The surface that this nanobody covers on its target, a bacterial type II toxin-antitoxin system toxin of the RelE/ParE family, is mostly helical. Acidic side chains lie among aromatic and aliphatic ones, with strand and loop residues completing the site.

Target sequence: MRTTYVYGTEFWDFYNKQRPEVQDKIDWIIGLVRTLRMIPEKFFKHLEGSDGLFEIRIKAGRDIFRIICFFDEGYLIILLNGFQKKSAKTPRREIEKAERLKKNYYEDKSRK

Starting nanobody: EVQLVESGGGVVQPGGSLRLSCAASGFTDRRYILSWVRQAPGKGPEWVSSIGRSGKYTYYADSVKGRFTISRDNSKNTLYLQMNSLRPEDTALYYCAREVPGNWGTYDKSSQGTLVTVSS

Residues are numbered sequentially along each chain, without an antibody numbering scheme. Every structure and every verdict on binding here comes from computation rather than experiment.

In the starting complex, binder Arg53 and Ser54 make polar contacts with target Asp27 and Asp24, respectively. Binder Tyr57 and Tyr59 rest against target Trp28, while binder Trp104 meets target Thr4, Phe11, Ile30 and Arg34. Each round mutates the best design so far, called the parent sequence, and is compared with it.

## Round 1: Ser54Thr and Gly102Leu

With Ser54Thr and Gly102Leu, the nanobody ranks far higher. Gly102 only grazes the target, whereas leucine lies against target Phe11, Trp12, Tyr15, Asp27 and Ile30, probably burying a largely hydrophobic patch. Thr54 keeps the hydrogen bond to target Asp24 and adds contact with Pro20 and Glu21. The pose shifts, and this round alone cannot divide the credit. Both mutations enter the parent sequence.

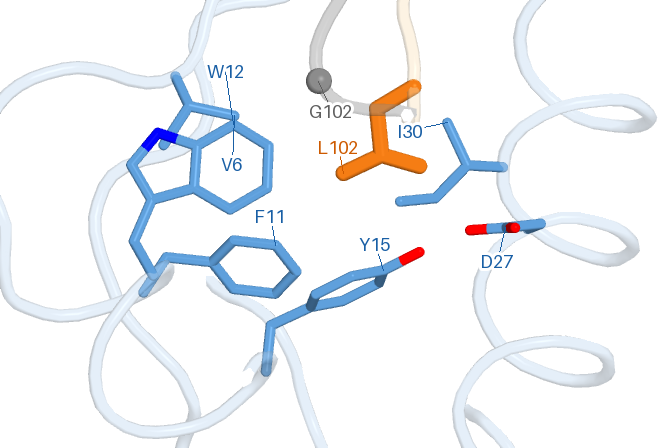
Gly102Leu, with the old residue in gray, the new in orange, and target Val6, Phe11, Trp12, Tyr15, Asp27 and Ile30 in blue. Throughout, dashed lines are the polar contacts of just the one model drawn; a bond that most other predictions lack is treated as absent in the text.

## Round 2: Thr54Ser

The predicted effect of Thr54Ser is strongly negative. Serine retains a backbone hydrogen bond to target Asp24 but loses the side-chain bond and the contact with target Pro20 and Glu21. In this pose, threonine's methyl group may both supply packing and orient the hydroxyl. Thr54 stays.

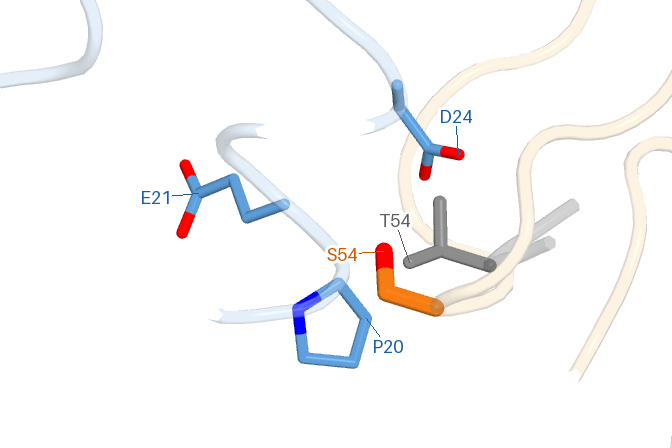
Thr54Ser beside target Pro20, Glu21 and Asp24.

## Round 3: Tyr57Lys

Tyr57Lys makes the nanobody much less likely to bind, by the model. The tyrosine lies across target Asp24, Lys25 and Trp28, but the variant cannot be placed reliably. A flexible cation is plausibly a poor substitute for a flat ring next to a tryptophan and another lysine. The parent sequence is kept.

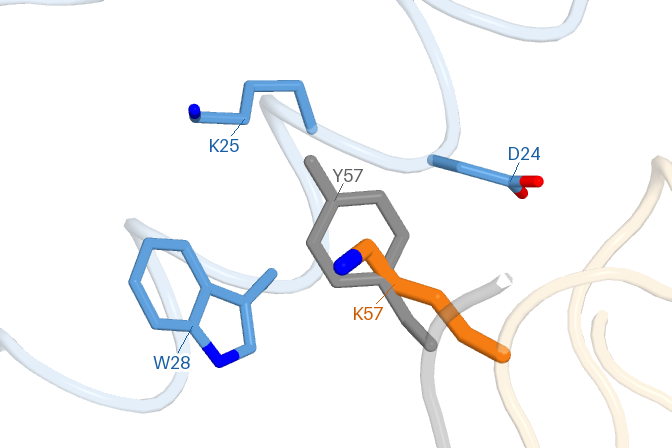
Tyr57Lys with target Asp24, Lys25 and Trp28.

## Round 4: Tyr59Val and Trp104Asp

Together, Tyr59Val and Trp104Asp rank far lower and are discarded. In the parent sequence, Tyr59 touches target Trp28, and Trp104 covers target Asp27, Ile30, Gly31 and Arg34. The variant yields no dependable complex. Losing either ring could contribute, as could bringing a carboxylate near target Asp27.

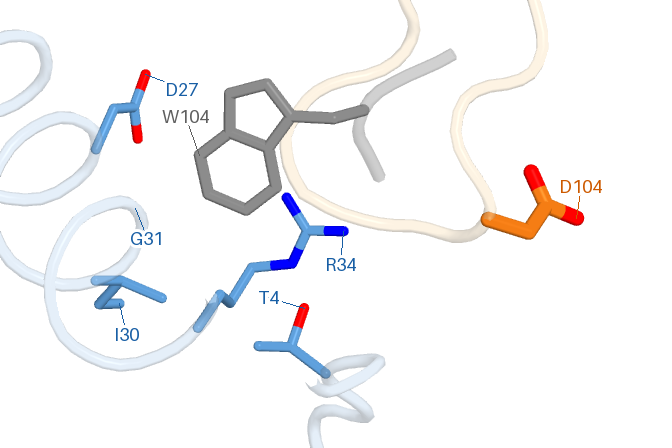
Trp104Asp, overlaid on the parent pose, with target Thr4, Asp27, Ile30, Gly31 and Arg34.

## Round 5: Tyr59Phe

Tyr59Phe has a large negative predicted effect. Tyrosine contacts target Trp28, and although phenylalanine preserves the ring, the binding pose becomes uncertain. The contacts do not explain this, since the lost hydroxyl shows no hydrogen bond to the target. Tyr59 is retained.

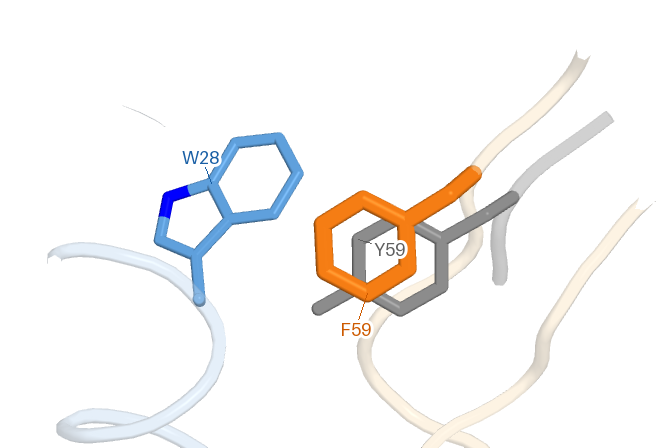
Tyr59Phe next to target Trp28.

## Round 6: Gly52His

The Gly52His variant ranks far lower. Glycine scarcely reaches target Asp24, while histidine presses against Asp24 and Asp27 and hydrogen bonds to the latter. However, the pose shifts, and despite gains elsewhere, binder Arg53 loses its hold on target Pro20 and Gln23. The ring may be too bulky for this spot, and the mutation is dropped.

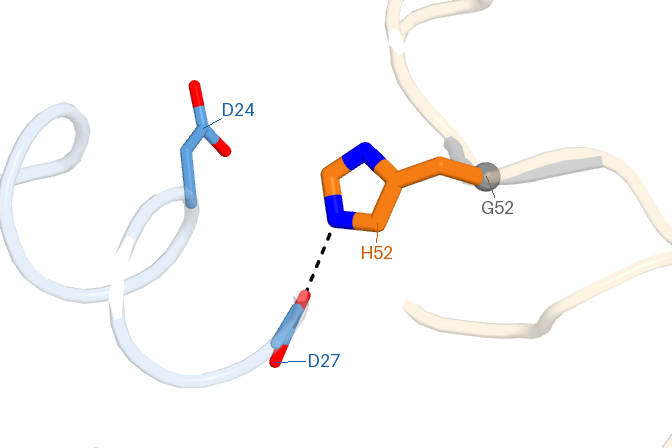
Gly52His near target Asp24 and Asp27, with the old binder overlaid on the new pose.

## Round 7: Leu34Met

Leu34Met is more likely to bind, by the model, and joins the parent sequence. Neither leucine nor methionine at this binder position makes lasting contact with the target, so the interface offers no direct explanation. This position usually faces the nanobody core, where a more flexible side chain might adjust the support for the binding loops.

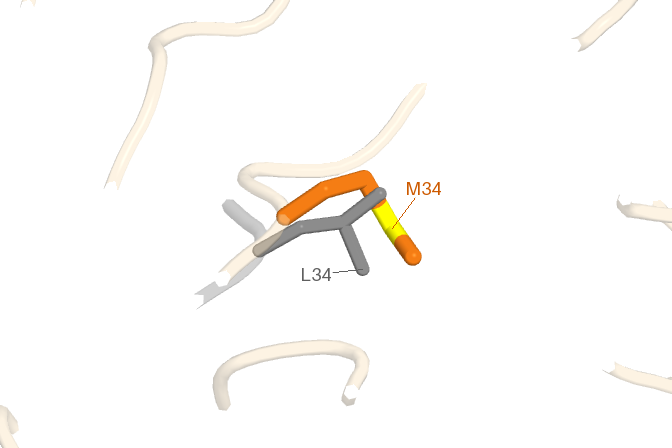
Leu34Met, with no target residue near enough to be drawn.

## Round 8: Thr54His and Tyr59Ser

Combining Thr54His with Tyr59Ser gives a strongly negative predicted effect. His54 touches target Pro20 and Asp24 but lacks threonine's hydrogen bonds, and Ser59 gives up the contact with target Trp28. In the shifted pose, binder Trp104 gains contacts while Arg53 loses packing. Either mutation could be responsible, and neither is kept.

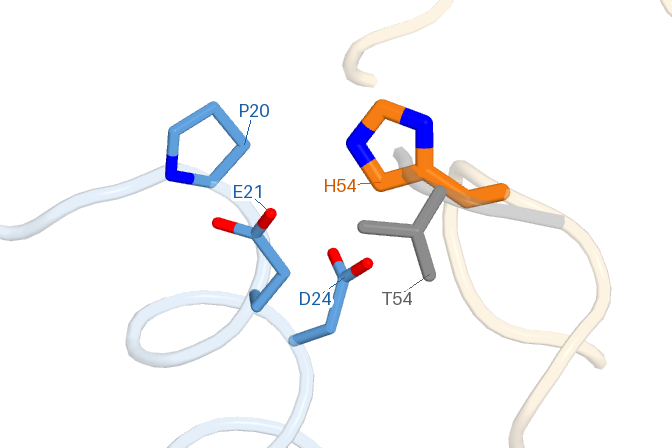
Thr54His with target Pro20, Glu21 and Asp24.

## Round 9: Leu102Gly

Leu102Gly ranks far lower than the parent sequence. Leucine's contacts with target Phe11, Trp12, Tyr15, Asp27 and Ile30 dwindle to a glancing touch on Trp12, and the binder repositions. This reversal isolates one mutation from round 1 and supports the inference that covering the hydrophobic patch matters. Leu102 remains.

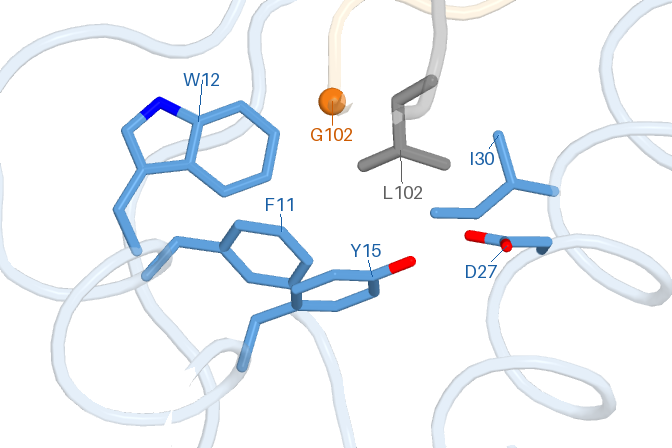
Leu102Gly among target Phe11, Trp12, Tyr15, Asp27 and Ile30.

## Round 10: Arg31His and Ile33Trp

By the model, a nanobody carrying Arg31His and Ile33Trp is much less likely to bind. Binder position 31 has no persistent target contact in either form. Ile33 only brushes target Asp27, whereas tryptophan hydrogen bonds to both Asp24 and Asp27. These added contacts do not account for the decline, though crowding or the cost of burying the acids might. The parent sequence stands.

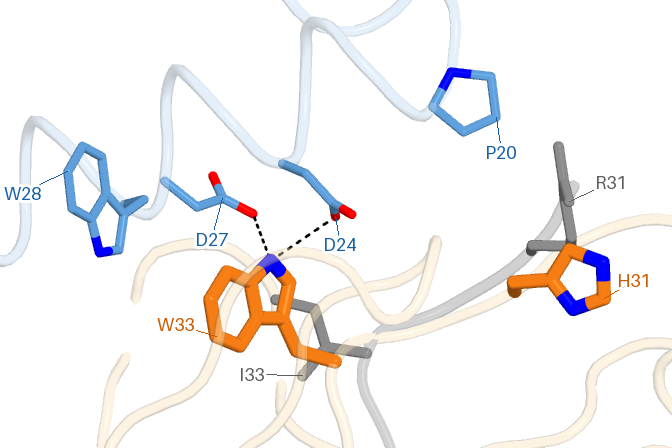
Ile33Trp and Arg31His with target Pro20, Asp24, Asp27 and Trp28.

## Round 11: Asp29Phe, Gly52Val and Thr54Ser

The predicted effect of Asp29Phe, Gly52Val and Thr54Ser together is positive, and all three pass into the parent sequence. Val52 fits against target Asp24, Asp27 and Trp28, where glycine hardly made contact. Ser54 hydrogen bonds to target Asp24 but leaves Pro20 and Glu21, and binder position 29 has no stable target contact before or after.

The pose shifts, so that binder Trp47 meets target Met1 and Thr35 and binder Thr58 forms a backbone hydrogen bond to target Trp28, while binder Arg53 sheds some packing. Compact valine may fit where histidine did not, offsetting or removing the serine penalty seen in round 2, but no variant isolates its contribution.

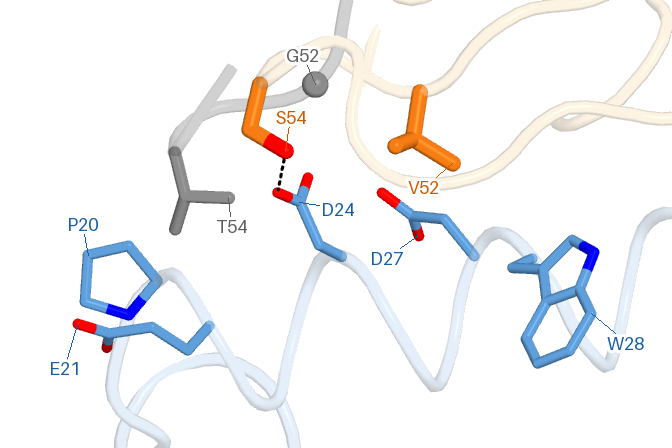
Thr54Ser and Gly52Val with target Pro20, Glu21, Asp24, Asp27 and Trp28.

## Round 12: Ser54Tyr and Trp104Val

Ser54Tyr with Trp104Val ranks far lower, and the pair is set aside. In the parent sequence, Trp104 now contacts target Phe11, Trp12 and Ile30 and hydrogen bonds to Asp27. Valine, which has no side-chain donor, instead lies by target Thr3, Thr4 and Tyr5 in an altered pose. Tyr54 touches target Pro20 and Asp24 but bonds to the acid only through backbone. Both changes may contribute.

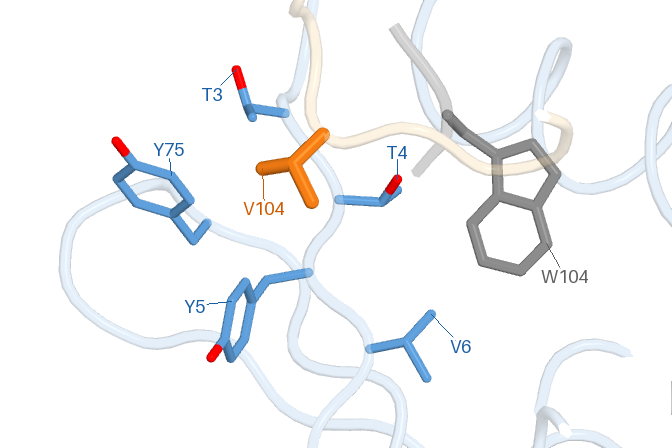
Trp104Val near target Thr3, Thr4, Tyr5, Val6 and Tyr75, with the old binder overlaid on the new pose.

## Round 13: Tyr59Ile and Gly105Glu

Tyr59Ile and Gly105Glu leave the design far less likely to bind, by the model. Ile59 keeps tyrosine's contact with target Gly31 and Leu32 but trades Thr35 for Trp28. Gly105 skims target Arg34, yet glutamate finds no steady partner. As the pose moves, binder Glu99 pairs with that arginine, while binder Trp104 loses target Phe11, Trp12 and Asp27, which may be the greater cost. Neither mutation is adopted.

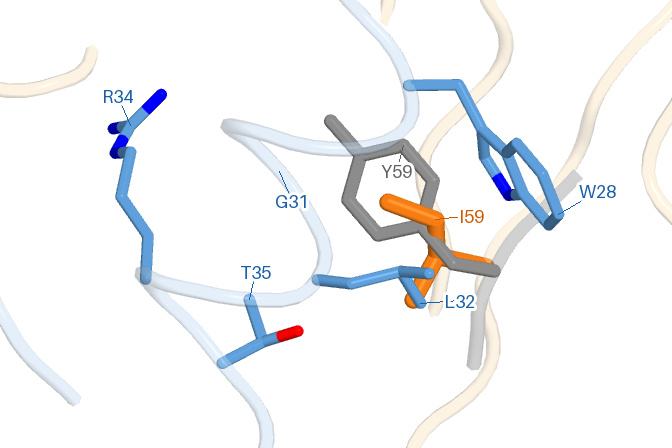
Tyr59Ile with target Trp28, Gly31, Leu32, Arg34 and Thr35.

## Round 14: Tyr59Glu

The Tyr59Glu variant ranks lower. Glutamate still lies against target Gly31 and Leu32, and it adds hydrogen bonds to Thr35 and the Leu32 backbone. Meanwhile, binder Thr58 loses its bond to target Trp28, and binder Trp104 parts from target Trp12. The new polar contacts apparently do not repay these losses, so Tyr59 stays.

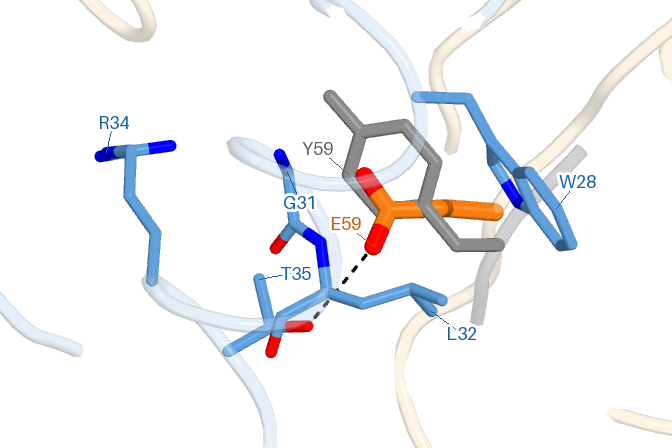
Tyr59Glu with target Trp28, Gly31, Leu32, Arg34 and Thr35.

## Round 15: Arg53Tyr, Ser54Thr and Trp104Arg

For Arg53Tyr, Ser54Thr and Trp104Arg, the predicted effect is sharply negative, and no trustworthy pose emerges. Arg53 in the parent sequence forms salt bridges with target Asp24 and Asp27 and hydrogen bonds with Tyr15 and Gln23. Tyrosine cannot supply that charge, while Arg104 puts a charge where a ring met hydrophobic residues. These seem likelier causes than Thr54, which was favored earlier, but the effects are not separated. All three are rejected.

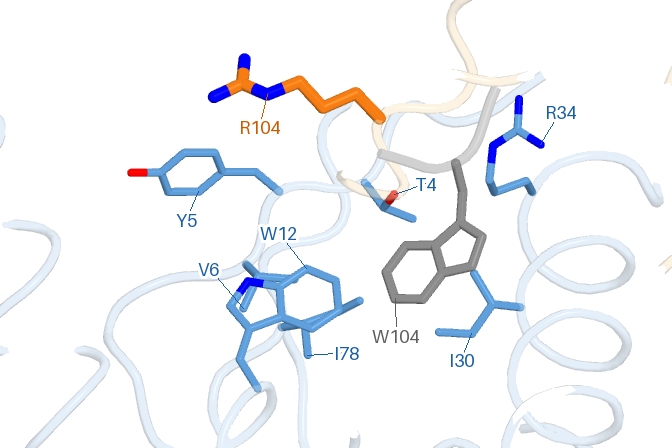
Trp104Arg, overlaid on the parent pose, with target residues including Val6, Trp12, Ile30 and Arg34.

## Round 16: Val52Lys and Trp104Val

The combination of Val52Lys and Trp104Val ranks far lower. The model cannot settle on a placement, so only the former contacts offer clues. Lysine may be too long for valine's niche by target Asp24, Asp27 and Trp28, despite its complementary charge, and Val104 is probably too small to span target Phe11, Trp12 and Ile30. The parent sequence is unchanged.

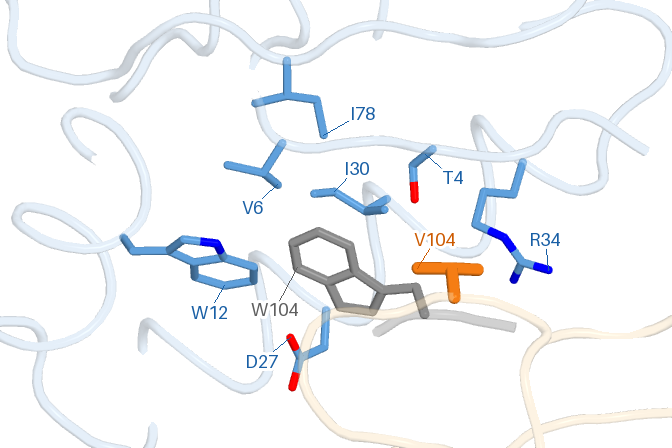
Trp104Val, overlaid on the parent pose, with target residues including Trp12, Asp27, Ile30 and Arg34.

## Round 17: Tyr57Ile, Leu102Val and Trp104Asp

With Tyr57Ile, Leu102Val and Trp104Asp, the nanobody is much less likely to bind, by the model, and its position is unresolved. The mutations remove the ring lying on target Lys25 and Trp28, shorten the side chain reaching target Trp12 and Tyr15, and replace a donor to target Asp27 with a like charge. Any of these could hurt, and none is carried forward.

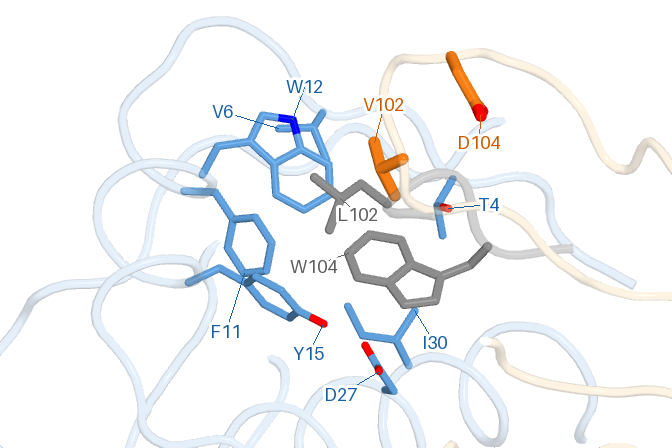
Trp104Asp and Leu102Val, overlaid on the parent pose, with target residues including Phe11, Trp12, Tyr15, Asp27 and Ile30.

## The resulting design

The best design is the one from round 11, which ranks far higher than the start and has a confidently predicted interface. It carries Asp29Phe, Leu34Met, Gly52Val and Gly102Leu, with position 54 back at serine.

Final nanobody: EVQLVESGGGVVQPGGSLRLSCAASGFTFRRYIMSWVRQAPGKGPEWVSSIVRSGKYTYYADSVKGRFTISRDNSKNTLYLQMNSLRPEDTALYYCAREVPLNWGTYDKSSQGTLVTVSS

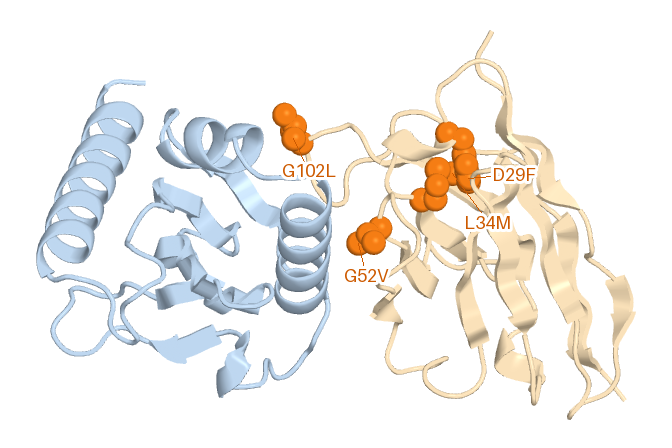
The whole final complex, with the target in pale blue, the binder in pale orange, and side chains that differ from the start as orange spheres.

The predictions favor a binder that covers the hydrophobic patch of target Phe11, Trp12, Tyr15 and Ile30 with substantial nonpolar side chains. Binder Leu102 has the clearest support. Trp104 adds both a broad ring and a donor to target Asp27, and every variant replacing it ranks far lower, although it is never mutated alone.

Against target Asp24 and Asp27, the favored arrangement is a positive charge at binder position 53, a small hydroxyl side chain at 54 and a compact valine at 52. Threonine outranks serine at 54 in the direct comparison, while serine and Val52 advance only as part of a combination. Along the target helix from Asp24 to Thr35, the predictions favor tyrosines at binder positions 57 and 59, and away from the interface they prefer binder Met34 to leucine.

The changes to avoid are shrinking or charging the hydrophobic and aromatic anchors, and probably placing bulky residues at binder positions 33, 52 and 54. Several variants gain hydrogen bonds and still rank lower, so a new contact should be weighed against its predicted effect on the rest of the interface.